# Editing a minibinder against Arabidopsis HEME1

The target is chloroplastic uroporphyrinogen decarboxylase 1 (HEME1) from Arabidopsis thaliana.

Target sequence: SSSSSDPLLVKAAKGQAISRPPAWMMRQAGRYMAVYQKLAKKHPSFRERSENTDLIVEISLQPWQAFRPDGVIIFSDILTPLPAFGVPFDIEEVKGPVIQSPIRTEEDMKRLHPIDFEKLQFVGDSLKILRREVGEHAAVLGFVGAPWTIATYIVEGGTTRTYTVIKNMCHTAPDVLRALLSHLTKAITEYVVYQVEHGAHCIQIFDSWGGQLTPEMWERWSKPYIEEIIHAVKKRCPDTPIVFYINGNGGLLERMKGTGADVIGLDWTVDMADGRRRLGSEVSVQGNVDPAYLFSPLPALTEEIERVVKCAGPKGHILNLGHGVLVGTPEEAVAHFFETARNLDYQTLFQNHVPAEKAEPELVV

Starting minibinder, 82 residues: SDLTQRLEELLQRFWQLVDEIRRLMREGVSPEEIQRLLDEIEKLFEELENIATQLGNPELAFNIEELFDYIMELLASLQSRL

The predicted pose of the binder on its target:
Amino acid sequence: SSSSSDPLLVKAAKGQAISRPPAWMMRQAGRYMAVYQKLAKKHPSFRERSENTDLIVEISLQPWQAFRPDGVIIFSDILTPLPAFGVPFDIEEVKGPVIQSPIRTEEDMKRLHPIDFEKLQFVGDSLKILRREVGEHAAVLGFVGAPWTIATYIVEGGTTRTYTVIKNMCHTAPDVLRALLSHLTKAITEYVVYQVEHGAHCIQIFDSWGGQLTPEMWERWSKPYIEEIIHAVKKRCPDTPIVFYINGNGGLLERMKGTGADVIGLDWTVDMADGRRRLGSEVSVQGNVDPAYLFSPLPALTEEIERVVKCAGPKGHILNLGHGVLVGTPEEAVAHFFETARNLDYQTLFQNHVPAEKAEPELVV
Amino acid sequence: SDLTQRLEELLQRFWQLVDEIRRLMREGVSPEEIQRLLDEIEKLFEELENIATQLGNPELAFNIEELFDYIMELLASLQSRL
């Protein structure tokens, strides 16, 4: 279970009493940083940057060195494990990931095999190093893509805006799609446990394309597989919190809670007070500052951070953006975000001589 | 380079569109304004994607997709106010 030595982020995820919200940012390492751009010019291959242990560690630590976030997420990609279970992919210069042999038929499914961690040693090695370097001061975060999201890449063969092939497959070859999703569920479960065993304190599941489904279709084609992952991981790794995030998730919040995740990441389009009310106090929340506030004057950013924190309440909140950091974001704003978070004190922020009877309900209805 | 400077100009235009959408959220919007914004976003992202192709930068292409996701979510929020 949790202990006094757990990182602040882990304590927040578990709903424990803490003095301030932990903070980290989705995509906190990346192109918005000059130090990352310099490294990327020296090492122009994204595959090299995301699959070489030394580069992964260097990149992952760049935001730690600059901003001291409460979480340090491994620099990786949700597609990283694909070759380890039989789906090789390429990163093309502009198009991004390309899967040359999509899986769309029962015959295609024969190429899949159980996940082979010999092909993923750079992930395990990187997590061990990150745990050693920052684990006394910050949570080390691992992550995976959810089965639906991964399946969209595998079936479509790359990035798409229409999802036409996989959506048609829901109707024309549902048994093949269910078999693919089931295989991914097993592989992703093992990959989560692998990351925990190699140093991750906390795992975030990204269902990046889950918001492209109607809620009914999401409950059919995504939720059951996520539930299975979370159930299996909680049994094998009971001390490890799981954060669950979907882009554009305003219509799905209550359904996301039903997966059993410890923390629901809120998209920036959701009002935090409303999201807290809808989710209740028994699950923790992550988010959800609009990333565009990083382009605002710094006092406005401070005001918005404080508003979000007040709405989320003093318990069960991981401060984050409600989206990944956008390209072009000023580094000064990111530094200010983290400094603001570090200087918050729940006792001061919620100190207001409020009679006890209504203090909590005004943050959660 | 010329492409890099053009990219910066297009990103500035992106944020101008974001500001305009936010203004319309406060002041009200018509279906005609929604369609105009959609057309401008489409033209902007066509050009951004072409720049990413010419620069040969797959990470930039991905970052452009994230900007598109952001502004389309914002526009959807505006549209819901009709």

The site consists mostly of loops. It combines target arginines (R27, R31, R49, R161) with nonpolar residues such as W268, L326 and V327. The binder meets it chiefly through helix 3, supported by helices 1 and 2.

All structures and binding effects here are computed, not measured. Each candidate is built from and compared with the reference, the best design so far.

## Candidate 1

F62L and N63D alter binder helix 3, where F62 rests against target R27 and N63 against target V327. Due to these edits, the predicted interaction is greatly reinforced.

D63 keeps the V327 contact and forms a salt bridge with target R31, which binder E59 now also touches. L62 has no steady partner. The new charge pair plausibly helps, though neither edit is tested alone. This candidate becomes the reference.

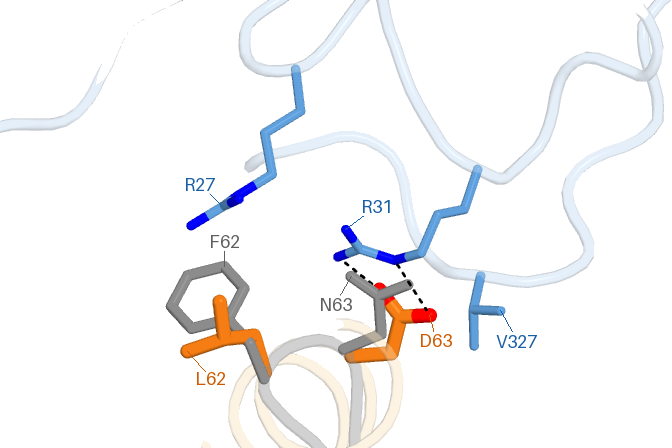
F62L and N63D near target R27, R31 and V327, with old side chains gray, new ones orange and target residues blue. Only one of the repeated predictions is pictured each time, with dashes for its possible hydrogen bonds; the text goes by what most predictions agree on, which may be fewer bonds.

## Candidate 2

L62Y replaces a binder leucine that lacks a lasting target contact. Adding it should make binding about the same.

Y62 hydrogen-bonds to target D77 and leans on target P97, while binder E65 loses its salt bridge to target R161. Gain and loss may cancel. The reference stands.

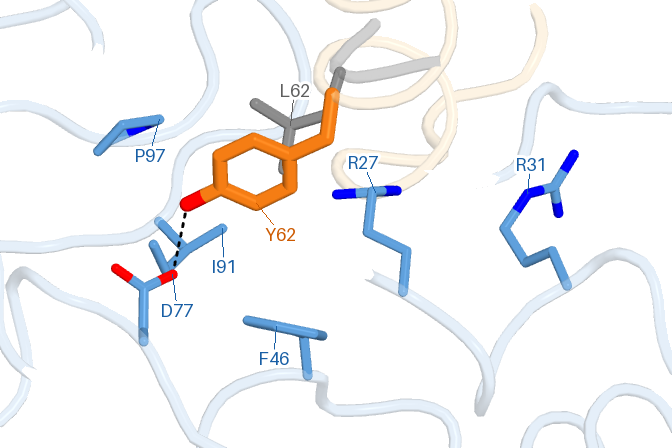
L62Y among target residues including R27, D77 and P97.

## Candidate 3

L62F restores phenylalanine at the unengaged binder position, and D63M removes the aspartate that meets target R31 and V327. Following these edits, the binder is expected to hold the target far less tightly.

No reliable bound arrangement emerges, so new contacts cannot be read. Losing the charge that faces R31 is a reasonable but unproven explanation. Both edits are dropped.

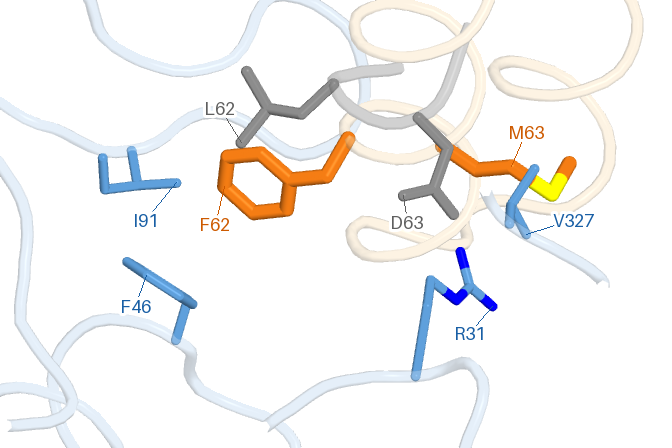
L62F and D63M with target R31, F46, I91 and V327.

## Candidate 4

L62H puts a polar ring in place of the same unpartnered leucine. Put simply, it makes the modelled binder stick slightly more tightly.

H62 hydrogen-bonds to target R27, whose salt bridge shifts from binder E66 to D63. Binder P58 loses target E93, and binder E65 loses target R161. This mixed exchange offers no clear cause for the small gain. H62 enters the reference.

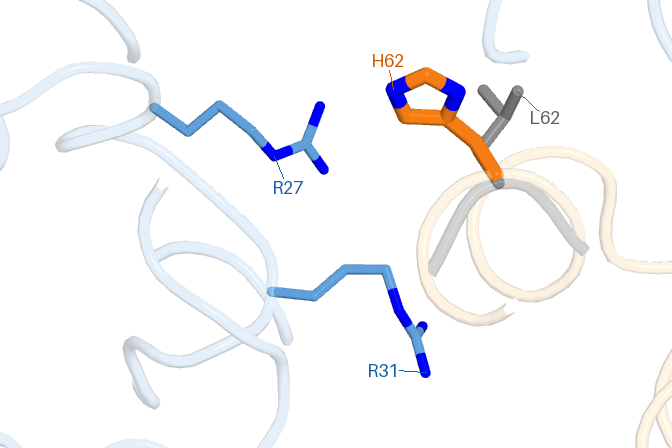
L62H beside target R27 and R31.

## Candidate 5

H62F removes the hydrogen bond to target R27. Farther along helix 3, E73Y replaces a glutamate that touches and hydrogen-bonds to target W268, near the like-charged target D267. Due to this pair, the computed interaction is slightly undermined.

F62 lies against R27, Y73 meets target N247 and G248, and binder E65 regains target R161. The lost hydrogen bonds may outweigh any relief from charge repulsion. Neither edit is kept.

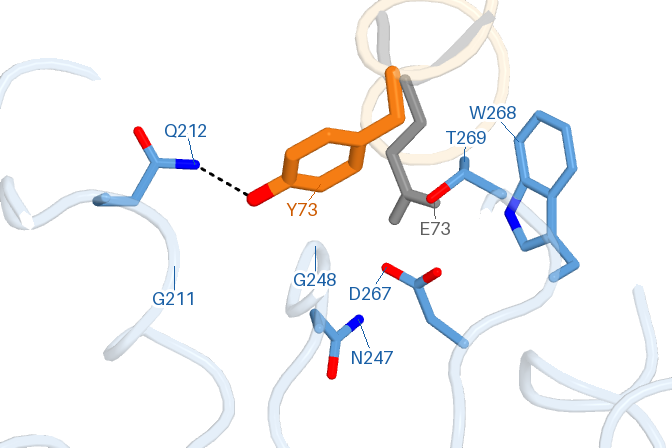
E73Y among target residues including N247, G248, D267 and W268.

## Candidate 6

H62R exchanges the binder histidine bonded to target R27 for a long, positive side chain. With it, predicted binding is essentially no different.

R62 forms a salt bridge with target D77 but lies against the positive R27. Binder E66 regains its bridge to R27 and binder E73 engages target G248, while binder D69 loses hydrogen bonds to target N247 and H323. These effects seem to balance, and the reference stands.

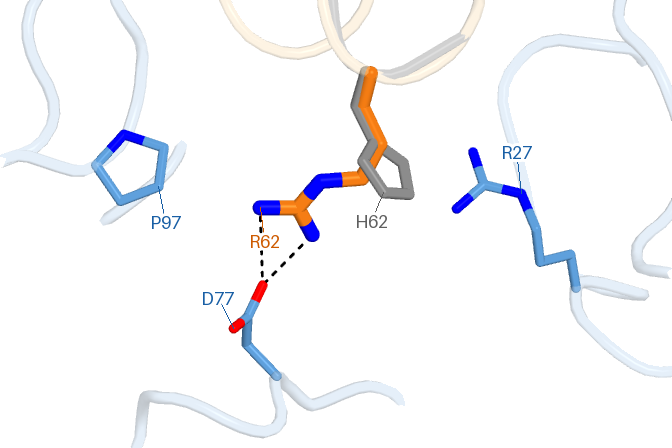
H62R with target R27, D77 and P97.

## Candidate 7

P58K and E59W change the start of helix 3. P58 touches target I91. E59 nestles among target R31, Y36 and F46, hydrogen-bonding to Y36 and pairing with target R49. Following these edits, the binder is predicted to bind far less tightly.

The pose shifts: the K58 backbone hydrogen-bonds to R31, and W59 meets target V327. Binder L60 now occupies R31 and F46, binder A52 reaches target V94, and binder D69 loses its hydrogen bonds. Tryptophan probably cannot replace the glutamate's polar network, though losing the rigid proline may also matter. Both edits are dropped.

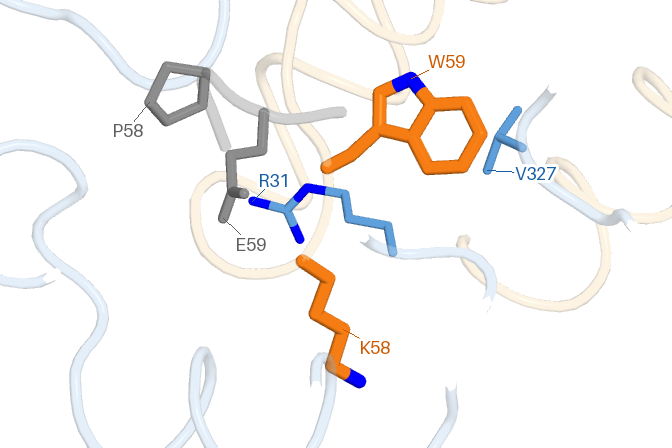
P58K and E59W near target R31 and V327, with the old binder overlaid on the new pose.

## Candidate 8

H62A trims away the binder ring that hydrogen-bonds to target R27. Adding it should leave predicted binding about the same.

A62 makes no lasting contact, but binder P58, E65 and E66 recover interactions with target E93, R161 and R27, respectively. The histidine's hydrogen bond appears dispensable. The reference keeps H62.

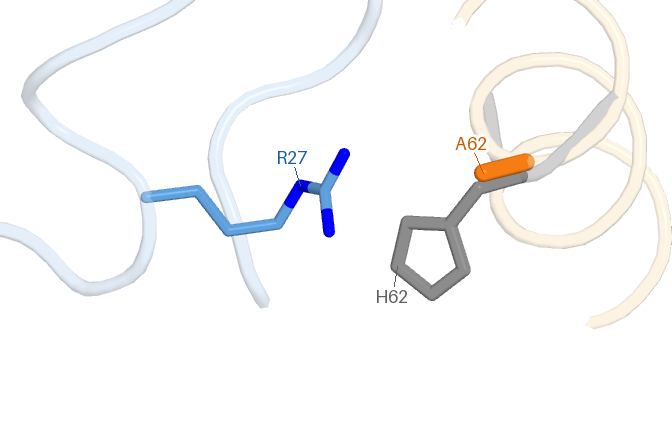
H62A beside target R27.

## Candidate 9

H62F again replaces the histidine bonded to target R27, while E66D shortens a helix 3 glutamate lying against target R27 and H323. Put simply, the pair makes the modelled binder stick slightly more tightly.

F62 settles against target F46 and P97, and D66 takes over the R27 salt bridge from binder D63. Binder P58 regains target E93, and binder E65 hydrogen-bonds to target T159. The shorter acid may suit the ring's nonpolar placement, but neither edit can be credited alone. Both enter the reference.

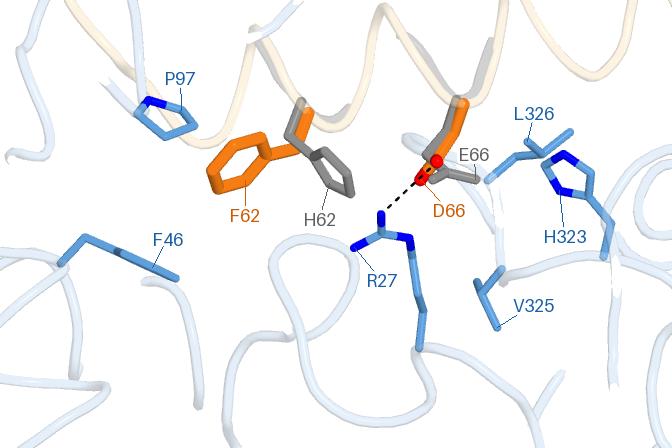
H62F and E66D among target residues including R27, F46, P97 and H323.

## Candidate 10

E59H, D63W and L67T all alter helix 3. The old acids pair with target R49 and R31, respectively, and L67 covers target L326 and V327. Due to these edits, the predicted interaction is severely undermined.

The binder has no dependable placement. Removing salt bridges and nonpolar bulk together likely costs too much, though each edit's share is unknown. The reference stands.

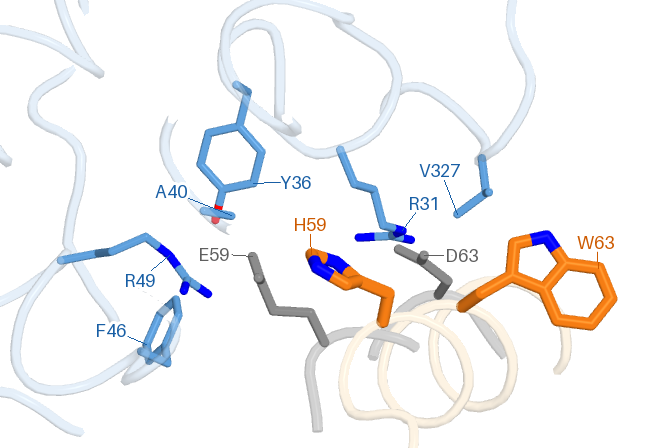
E59H and D63W among target residues including R31, Y36, R49 and V327.

## Candidate 11

F62Q replaces the binder ring touching target F46 and P97, and D66E lengthens the acid paired with target R27. Adding both is expected to make little difference to binding.

Q62 only grazes target R27 and D77, while E66 keeps the bridge and reaches target H323. Binder E65 trades target T159 for W209, and binder P58 and E73 lose some contact. Either acid seems workable at position 66. Neither edit is kept.

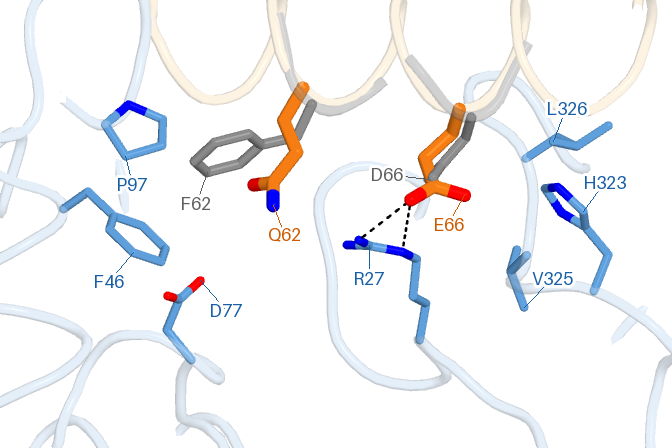
F62Q and D66E among target residues including R27, F46, D77 and H323.

## Candidate 12

E49M removes a helix 2 acid paired with target R161, and D66E extends the aspartate paired with target R27. Following these edits, the binder is predicted to bind slightly less tightly.

M49 finds no steady partner, and E66 touches target H323 without bridging to R27. Binder F45 and Y70 gain target R161 and A292, respectively, while binder F62 and E65 lose target F46 and T159. The missing salt bridges may explain the decline. The reference stands.

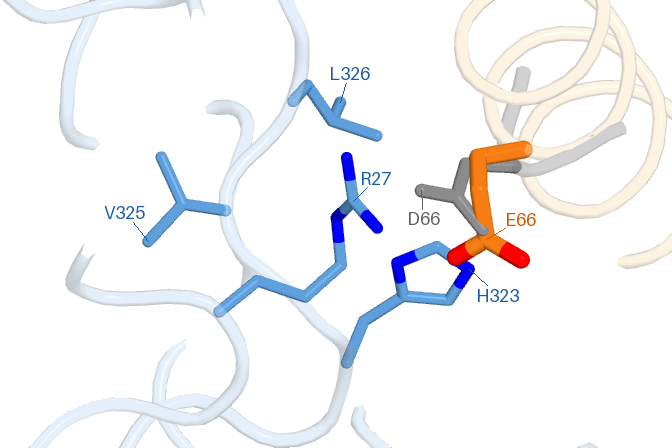
D66E with target R27, H323, V325 and L326.

## Candidate 13

N57D changes a binder loop residue that skims target R31 and E93. E73L replaces the glutamate hydrogen-bonded to target G248 and W268, near target D267. Put simply, the modelled binder sticks about as before.

D57 pairs with R31, and L73 touches G248 without the hydrogen bonds. Binder D63 bridges to target R27 and the D66 backbone bonds to target H323, but binder P58, E65 and F68 lose contacts. Better charge matching may merely offset the losses. Neither edit is kept.

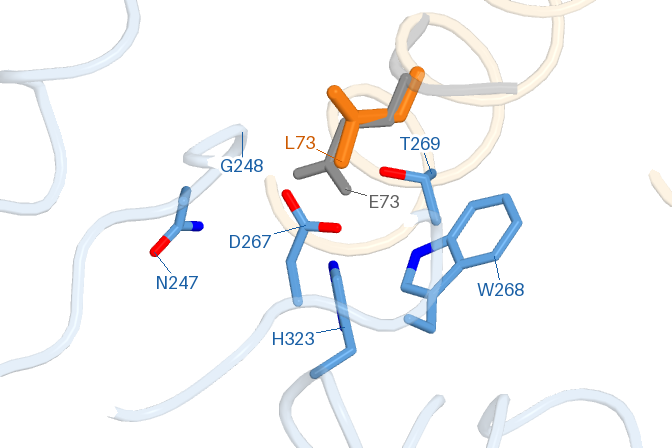
E73L among target residues including G248, D267 and W268.

## Candidate 14

F62L, E65W and D66E alter the middle of helix 3. F62 touches target F46 and P97, E65 hydrogen-bonds to target T159, and D66 pairs with target R27. With these edits, the computed interaction is essentially undisturbed.

W65 spreads over target T159, R161 and W209, and E66 keeps the bridge while adding target H323. L62 only brushes P97, so contact gained at one position may compensate for contact lost at another. The reference stands.

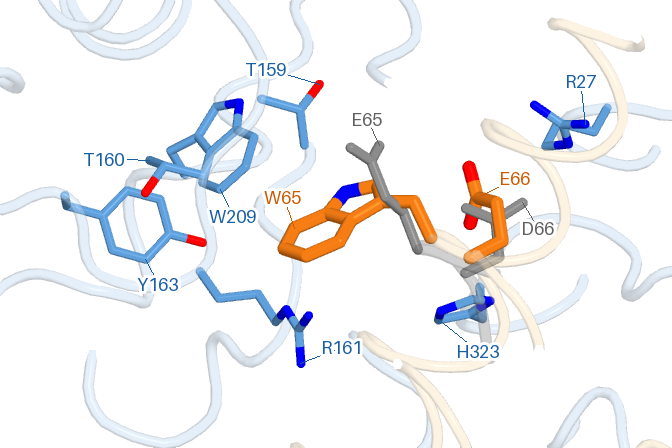
E65W and D66E among target residues including R27, T159, R161 and W209.

## The best design and what the target favors

Candidate 9 is the best overall and is predicted to bind far better than the start. Its net edits are N63D and E66D, since position 62 returns to phenylalanine.

Final sequence: SDLTQRLEELLQRFWQLVDEIRRLMREGVSPEEIQRLLDEIEKLFEELENIATQLGNPELAFDIEDLFDYIMELLASLQSRL

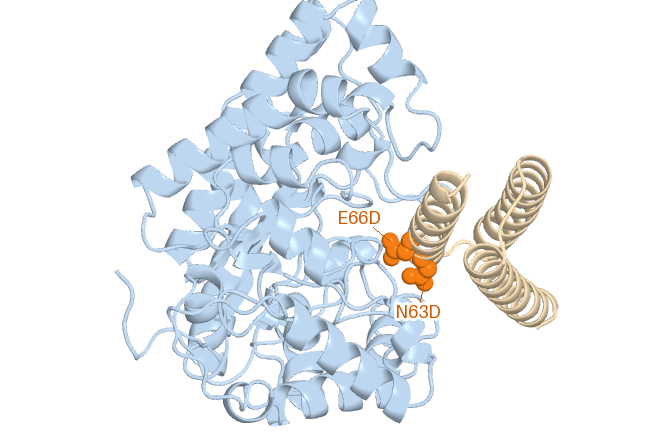
The final complex, with the target pale blue, the binder pale orange and side chains that differ from the start as orange spheres.

The predictions favor binder acids facing the target's arginines: E59 at R49, D63 at R31, aspartate or glutamate 66 at R27, and E49 at R161. Nonpolar contact comes from binder W15, L67, Y70 and L74, across the surface formed by target W268, F295, L326 and V327. Of these, only L67 is edited, and never alone, so their importance is inferred mainly from the structure.

Binder position 62 accepts small, polar and aromatic side chains with little predicted effect. Tryptophan at 65 and leucine at 73 are tolerated alongside other edits, without a net gain.

The predictions chiefly disfavor replacing the acids at binder positions 59 and 63 with bulky, uncharged residues. Every large loss includes such a change, although always together with other edits.